Substitutions in a minibinder against a Roadblock/LAMTOR2 domain-containing protein

The target is a Roadblock/LAMTOR2 domain-containing protein from Archangiaceae, possibly just one domain of it.

Target sequence: MEAVRNICRDLVEGLEGGLACAVIDLRTTQLIGVYNKVTGKSTLHEAVVAGFAEMFRGPSVTRVEQLVRMQRGIPENGDYAFQEIQIVSRNNLHFASVLSQGRAALMLITSRSTRLEEGWRGVREHIPRIEAVLSTAH

Starting binder sequence: MLRVRLRIDNNDELFQFVFSLFASLFAAVISVYEDGDEDKLEKAKKKAKKRLSNYFKENGEFFEEIFEAFEDLFEKFKKLLKR

A model of the two together, with the target as the first chain:
Amino acid sequence: MEAVRNICRDLVEGLEGGLACAVIDLRTTQLIGVYNKVTGKSTLHEAVVAGFAEMFRGPSVTRVEQLVRMQRGIPENGDYAFQEIQIVSRNNLHFASVLSQGRAALMLITSRSTRLEEGWRGVREHIPRIEAVLSTAH
Amino acid sequence: MLRVRLRIDNNDELFQFVFSLFASLFAAVISVYEDGDEDKLEKAKKKAKKRLSNYFKENGEFFEEIFEAFEDLFEKFKKLLKR
Repeated sequence: MEAVRNICRDLVEGLEGGLACAVIDLRTTQLIGVYNKVTGKSTLHEAVVAGFAEMFRGPSVTRVEQLVRMQRGIPENGDYAFQEIQIVSRNNLHFASVLSQGRAALMLITSRSTRLEEGWRGVREHIPRIEAVLSTAH
Repeated sequence: MLRVRLRIDNNDELFQFVFSLFASLFAAVISVYEDGDEDKLEKAKKKAKKRLSNYFKENGEFFEEIFEAFEDLFEKFKKLLKR
């Protein structure tokens, strides 16, 4: 998936404060592509990546979604409950969004210097390119 | 300061409340990774349990089902941080 890595690189390098970007397959929890601007101790640690996957499609979140829909009488619409997750931590900004109808998620990590609106603009502008690549893969 | 913002496919108040608590637990994972303060995950669980319990005082069965799923997620996050 060189093409996905290259799109992740374009996002990170085109953004003030960009540090890392990954696309994860939400069904298999495997990385489809990843770009880290700084080598060594990674901001895309395995626990953080797996944690995002659990939030978007993990069995605990899925079970809660079903319980809440039943309680509220809300019909299932085929999408995941979480569409976008933004986390501001002491050191970093985290931007995550589902794509490919919930089959994958894009994750962007930046320094605190990145403006939130610019981070989201970057994410949303690169999703169509990633989806195009994924739609041609088997 | 740890902050979480979500976009959820439904604006229902119950969805927003429950999933904000789940996301706050994950945000605590990120804090533990950054700071090494492992107590933050336990503190986040205790705070979330109290808020869930208060919200569902008159529906204990539903609270128990939601909290069981929350505890399953908490245990998964503990395992992820040990790796």

All structures and binding effects described here come from computation rather than measurement.

Problem 1. What does valine in place of Phe77, in the binder's third helix, do to the starting design?

Solution. Computed binding goes down sharply, so the starting design remains the running best. The phenylalanine only grazes the target's Gly51, Glu54 and Met55, but valine has no lasting contact at all. Such light contacts hardly explain so large a loss; the ring may also support the binder's own fold.

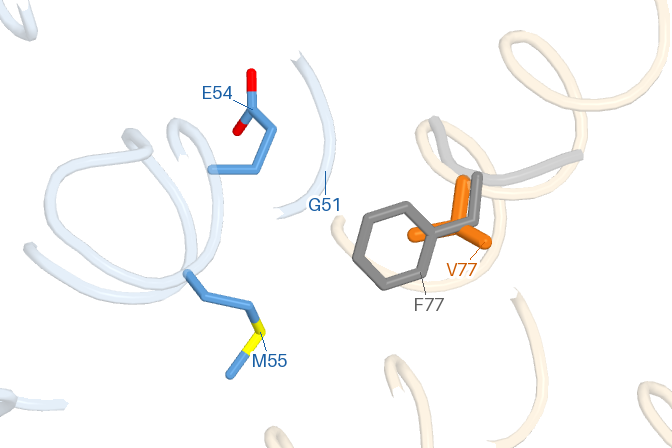
Valine in place of binder Phe77 near target Gly51, Glu54 and Met55, with the old side chain gray, the new one orange and target residues blue. Dashes in these pictures mark polar contacts in a single prediction; the text counts only contacts that most of the models share.

Problem 2. What follows from methionine in place of Asp12, in a binder loop?

Solution. Predicted binding is about the same, and the substitution is not kept. Aspartate forms a salt bridge with the target's Arg72 and lies against its Ile74. Methionine gives up the bridge, still touches both residues and reaches target Val68, so nonpolar contact may make up for the lost charge pair.

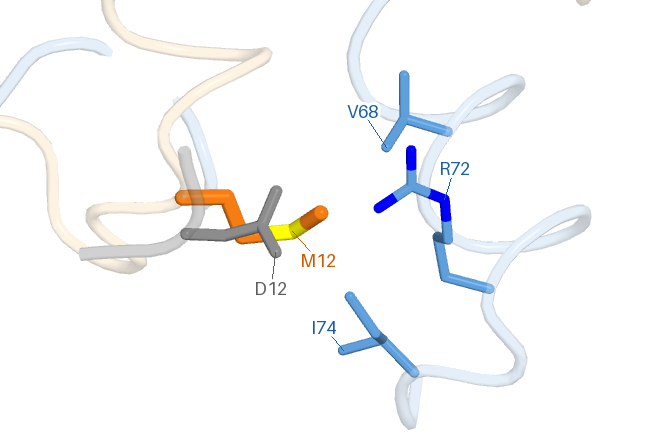
Methionine in place of binder Asp12, with target Val68, Arg72 and Ile74.

Problem 3. This step puts lysine in place of Tyr33, in the binder's first helix, and asparagine in place of its terminal Arg83. How does the pair fare?

Solution. Computed binding hardly moves, and neither substitution is retained. Lysine stays against the target's His45 but lacks the tyrosine's hydrogen bond to the backbone of target Ser42. Asparagine loses the arginine's salt bridge to target Glu46. Neither polar link seems essential, though the two effects cannot be separated.

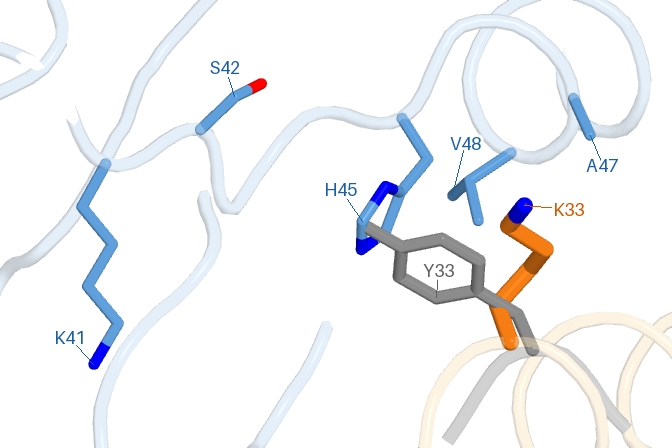
Lysine in place of binder Tyr33, with target Ser42, His45 and Val48.

Problem 4. What is the effect of leucine in place of Ile66, in the binder's third helix?

Solution. The variant is a poorer predicted binder and is dropped. Isoleucine rests against both Val64 and Leu67 on a target helix, whereas leucine keeps only Val64. The two side chains are equally large and similarly nonpolar, so the position of the branch probably matters to the fit.

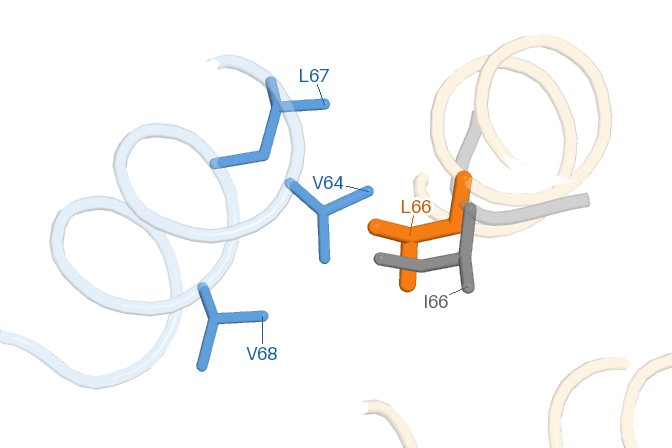
Leucine in place of binder Ile66, with target Val64, Leu67 and Val68.

Problem 5. How does the design respond to lysine in place of Phe26, in the binder's first helix?

Solution. It is predicted to bind much more weakly, and Phe26 stays. The ring sits among the target's Gly51, Phe52, Met55 and Ile87. Lysine loses Ile87 but keeps the others, and adds contact with target Val48, including a hydrogen bond to its backbone. That bond probably cannot repay the cost of putting a charge in such a nonpolar hollow.

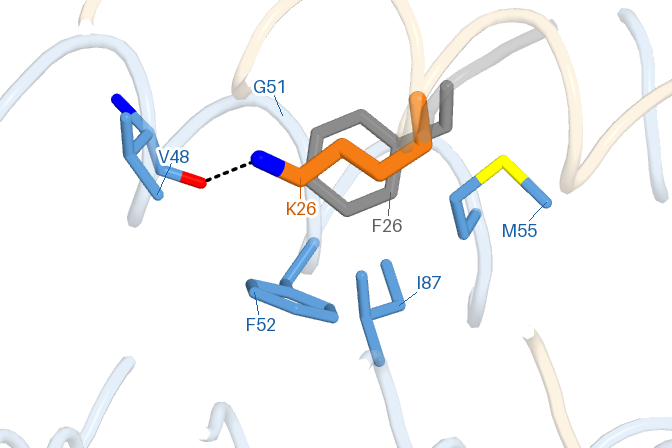
Lysine in place of binder Phe26, with target Val48, Gly51, Phe52, Met55 and Ile87.

Problem 6. What happens with threonine in place of the binder's Phe77?

Solution. This substitution is expected to hurt and is set aside. Like valine, threonine fails to stay in touch with the target's Gly51, Glu54 and Met55. Along the same helix, binder Ile66 parts from target Leu67, and binder Ala69 loses its backbone hydrogen bond to target Ser60. A short side chain may let the helix shift, though the contacts do not explain why threonine costs less than valine.

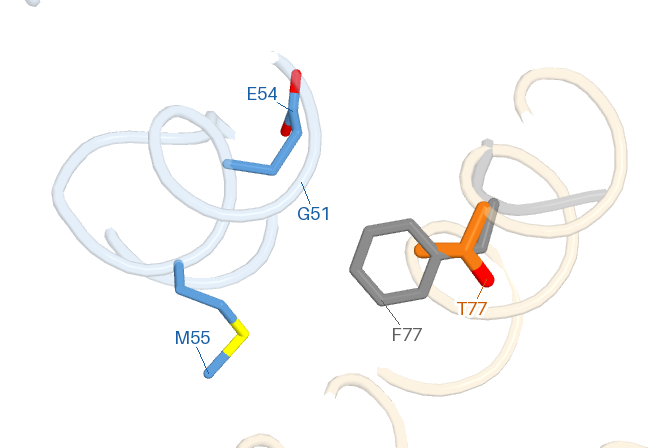
Threonine in place of binder Phe77, with target Gly51, Glu54 and Met55.

Problem 7. What comes of tryptophan in place of Phe22, in the binder's first helix, together with serine in place of Leu73, in its third?

Solution. Predicted binding is essentially unchanged, so the running best stands. The larger ring keeps the target's Val64 and extends to its Met55 and Val61. Serine loses the leucine's faint contact with that same Met55, while still brushing target Glu54 and Ser60. A gain may offset a loss, or both substitutions may be neutral.

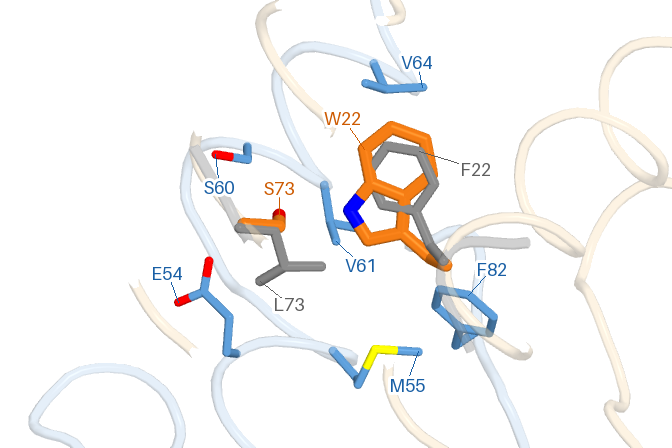
Tryptophan in place of binder Phe22 and serine in place of binder Leu73, with target Glu54, Met55, Ser60, Val61 and Val64.

Problem 8. How does valine in place of the binder's Tyr33 affect the design?

Solution. It is predicted to bind more tightly and becomes the running best. Valine gives up the hydrogen bond to the target's Ser42 backbone but nestles against target Ser42, His45 and Val48. Binder Phe26 also reaches Val48, and binder Glu34 gains a hydrogen bond to target Asn92. A compact nonpolar side chain seems to seat this helix better than a long one.

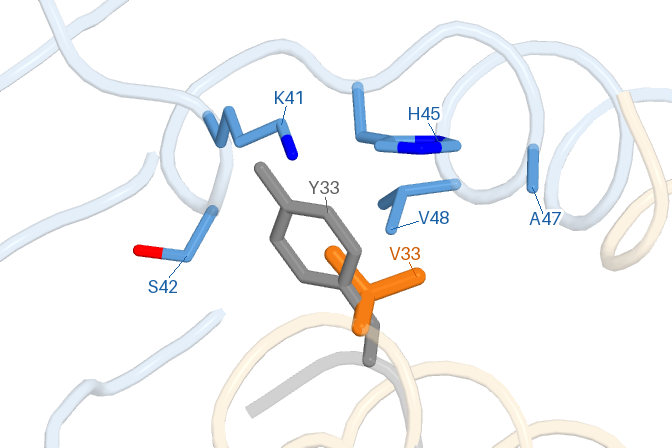
Valine in place of binder Tyr33, with target Ser42, His45 and Val48.

Problem 9. With Val33 now carried forward, what does methionine in place of Phe15, in the binder's first helix, do?

Solution. Computed binding stays roughly level, and methionine is not adopted. The ring spans the target's Glu65, Val68, Arg69 and Ile74, while methionine meets only Val68. That nonpolar contact may be the part that matters, but the contacts alone do not explain why the rest can be spared.

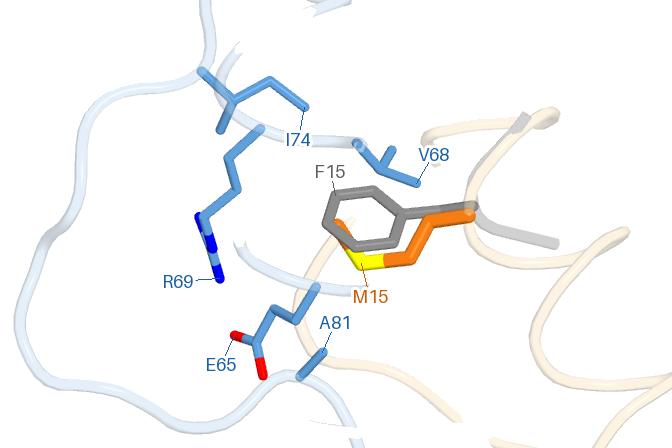
Methionine in place of binder Phe15, with target Glu65, Val68, Arg69 and Ile74.

Problem 10. What results from serine in place of Phe62, in the binder's third helix?

Solution. There is no appreciable change in predicted binding, and the running best keeps Phe62. The ring lies over the target's Leu67, Val68 and Gln71, whereas serine makes no sustained contact. Apparently this patch contributes little, a reminder that touching the target need not mean holding it.

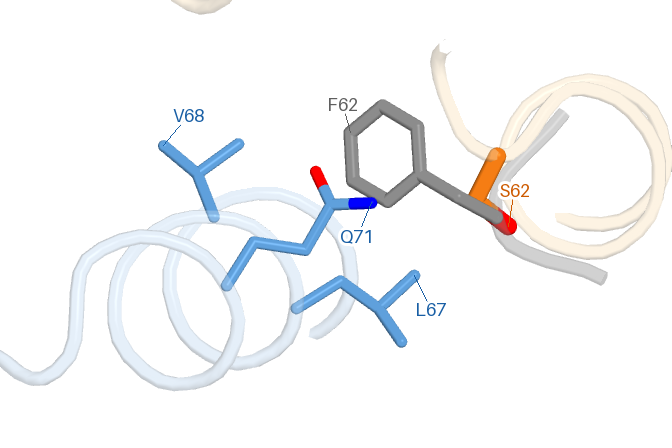
Serine in place of binder Phe62, with target Leu67, Val68 and Gln71.

Problem 11. What is the outcome of lysine in place of Arg5, in the binder's first strand, combined with valine in place of its Leu73?

Solution. Computed binding goes down, and both substitutions are discarded. Lysine preserves the arginine's backbone pairing and contact with the target's Gln86. Valine presses against target Glu54, where leucine lightly touches Glu54, Met55 and Ser60, and binder Ala69 loses its hydrogen bond to Ser60. Valine's poor helix-forming tendency could be involved, but neither substitution is tested alone.

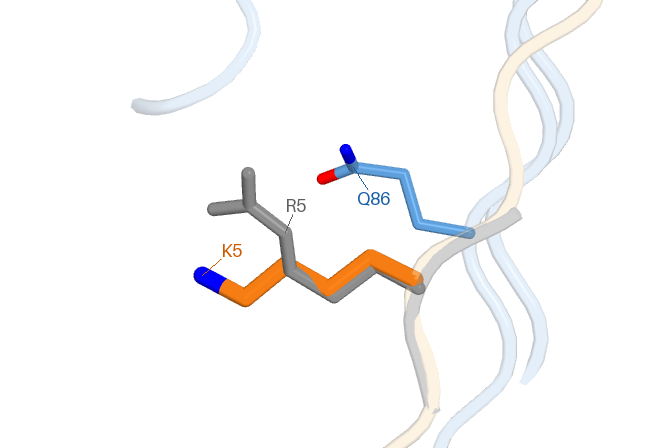
Lysine in place of binder Arg5, with target Gln86.

Problem 12. How does the design fare with arginine in place of the binder's Phe77?

Solution. It is a much poorer predicted binder and is not pursued. In the running best, the ring rests against the target's Glu54. Arginine forms a salt bridge with that glutamate and touches target Ala50, while binder Asp9 loses its bridge to target Arg69. Together with the valine and threonine results, this suggests that the position needs a bulky nonpolar group, which a charge pair cannot replace.

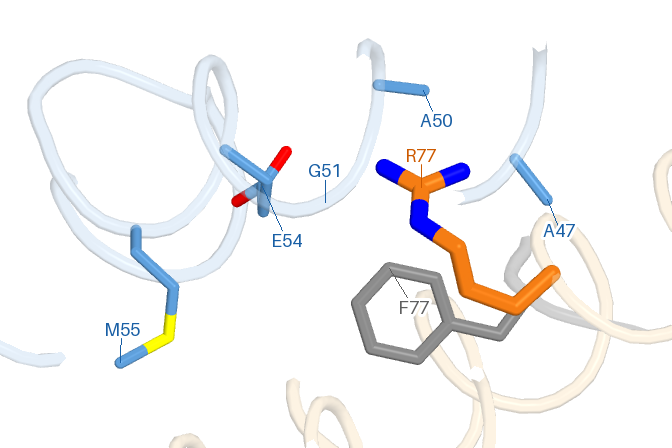
Arginine in place of binder Phe77, with target Ala50, Glu54 and Met55.

Problem 13. What does serine in place of Asp9, in the loop after the binder's first strand, do?

Solution. Computed binding goes up, and this design takes over as the running best. Aspartate has a salt bridge to the target's Arg69 and a hydrogen bond to its Asn77, but also sits near the like charge of target Glu65. Serine drops these, keeps the backbone bond to target Ala81 and the contact with target Gln83, and hydrogen bonds to the backbone of target Tyr80. Relieving repulsion while gripping the backbone probably outweighs the lost interactions.

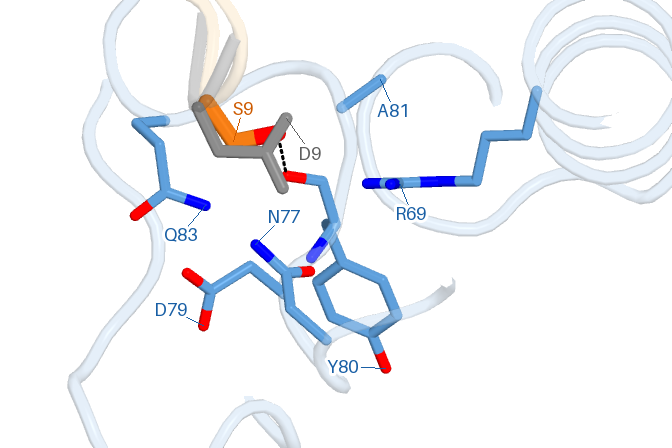
Serine in place of binder Asp9, with target Arg69, Asn77, Tyr80, Ala81 and Gln83.

Problem 14. On the binder carrying Ser9 and Val33, what is the effect of glutamate in place of Arg3, in the first strand?

Solution. The variant is predicted to bind about as tightly as the running best, which is retained. Both residues lie against the target's Val88 and pair with its backbone. Main-chain hydrogen bonds do not require a particular side chain, which likely explains why reversing the charge matters so little.

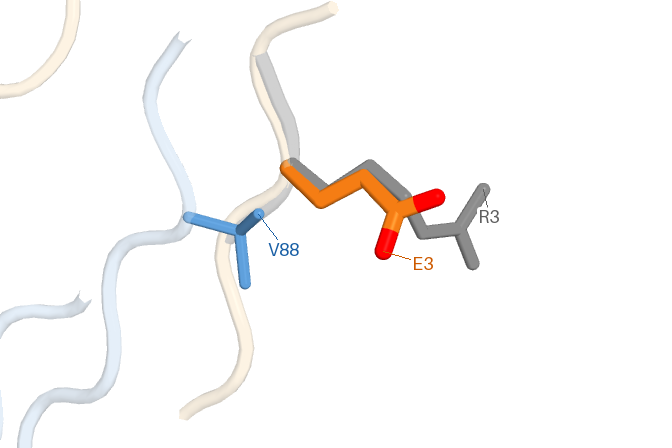
Glutamate in place of binder Arg3, with target Val88.

Problem 15. What follows from serine in place of the binder's Met1, along with isoleucine in place of its Phe62?

Solution. The pair leaves computed binding much as it is and is not carried on. At the chain's start, either residue only skims the target near Val88 and Arg112. Isoleucine keeps target Gln71 but lets go of target Leu67 and Val68. As with serine at position 62, the ring appears dispensable.

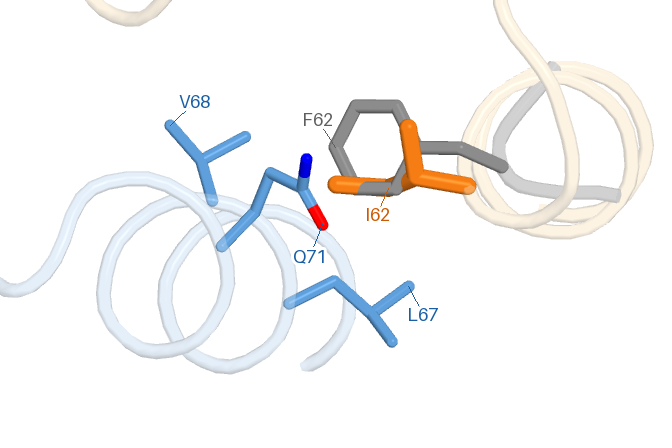
Isoleucine in place of binder Phe62, with target Leu67, Val68 and Gln71.

Problem 16. This step puts glutamine in place of Glu68 and isoleucine in place of Leu81, both in the binder's third helix. What happens?

Solution. Predicted binding holds about steady, and the running best is unchanged. The glutamate's salt bridge to the target's Arg63 disappears, as does the leucine's slight contact with target Ala47. Neither new residue engages the target consistently, which suggests that both positions are peripheral.

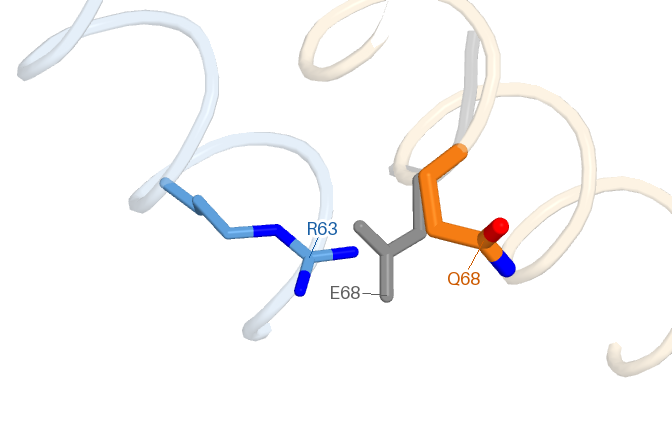
Glutamine in place of binder Glu68, with target Arg63.

Problem 17. How does phenylalanine in place of Lys76, in the binder's third helix, fare?

Solution. It is expected neither to help nor to hurt, so Lys76 remains. Lysine lies along the target's Glu54 and forms a salt bridge with it, while phenylalanine keeps the contact without the charge pair. The bridge may be worth little because water competes for both charges.

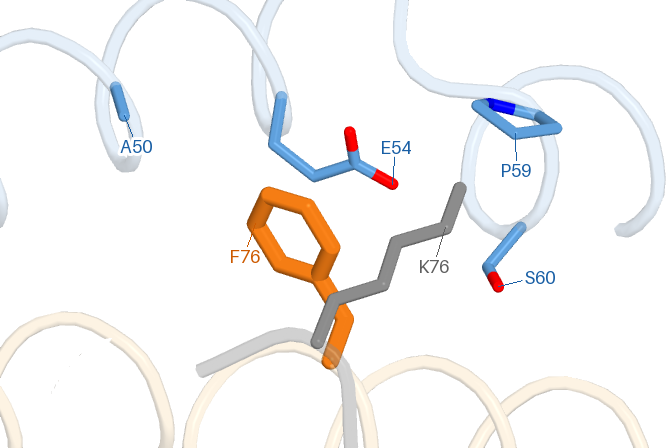
Phenylalanine in place of binder Lys76, with target Glu54 and nearby Ala50, Pro59 and Ser60.

Problem 18. What comes of leucine in place of Phe19, in the binder's first helix?

Solution. Computed binding is about equal, and the substitution is left behind. The ring reaches Val61, Val64 and Glu65 on a target helix, as well as Ala81 and Phe82 in a target loop. Leucine keeps only the loop contacts, so a smaller nonpolar residue covering these seems sufficient.

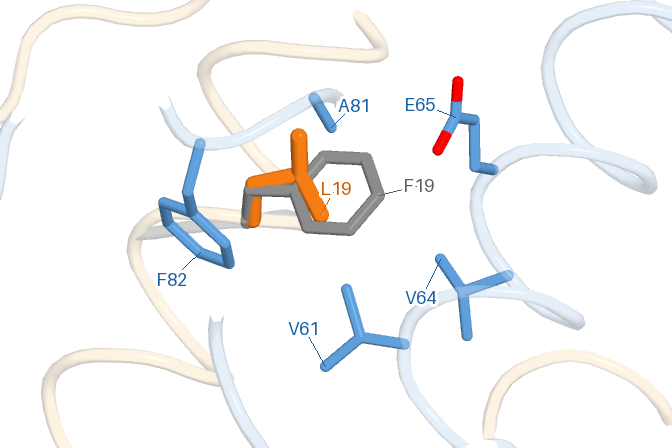
Leucine in place of binder Phe19, with target Val61, Val64, Glu65, Ala81 and Phe82.

Problem 19. What is the result of asparagine in place of Arg5, in the binder's first strand, with aspartate in place of Glu34, in its first helix?

Solution. The design is a better predicted binder and becomes the running best. Asparagine keeps the backbone pairing with the target's Gln86 and adds a further hydrogen bond to it. Glutamate bonds to target Ser89 and the backbone of target Asn91; the shorter aspartate bonds to both residues and to target Asn92 and His94. Binder Asp35 trades its salt bridge with target Arg90 for backbone hydrogen bonds. This richer network plausibly explains the gain, but neither substitution can be credited alone.

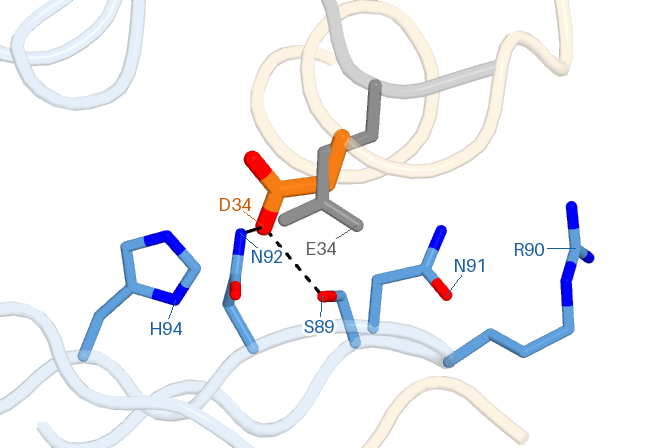
Aspartate in place of binder Glu34, with target Ser89, Arg90, Asn91, Asn92 and His94.

The best design overall carries Asn5, Ser9, Val33 and Asp34. It is predicted to bind much more tightly than the starting design, and its interface is modelled with confidence.

Final binder sequence: MLRVNLRISNNDELFQFVFSLFASLFAAVISVVDDGDEDKLEKAKKKAKKRLSNYFKENGEFFEEIFEAFEDLFEKFKKLLKR

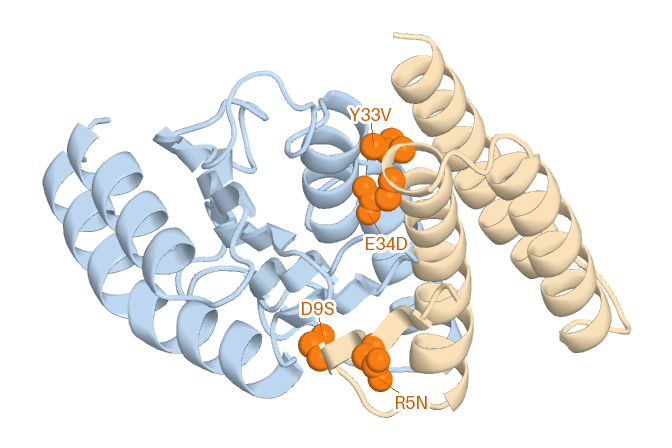
The whole final complex, with the target pale blue, the binder pale orange and the side chains that differ from the start shown as orange spheres.

The predictions favor a binder whose first strand pairs with the target's strand from Gln83 to Val88, while two helices cover the neighboring nonpolar surface. The most sensitive binder positions are Phe26, among target Val48, Phe52, Met55 and Ile87, and Phe77, beside target Gly51, Glu54 and Met55. Both favor a large nonpolar ring. Binder position 66 prefers isoleucine to leucine against target Val64 and Leu67.

Around this core, the predictions favor short side chains on the binder: valine at 33 against target His45 and Val48, neutral serine at 9 beside the target's Tyr80 backbone, and, as a pair, asparagine at 5 and aspartate at 34, bonding to target Gln86 and the stretch from Ser89 to His94. Binder positions 3, 12, 15, 19, 62 and 76 tolerate the alternatives tried. What the predictions advise avoiding is a positive charge at binder position 26 or 77, a small side chain at 77, and salt bridges bought at the expense of nonpolar fit or close to a like charge.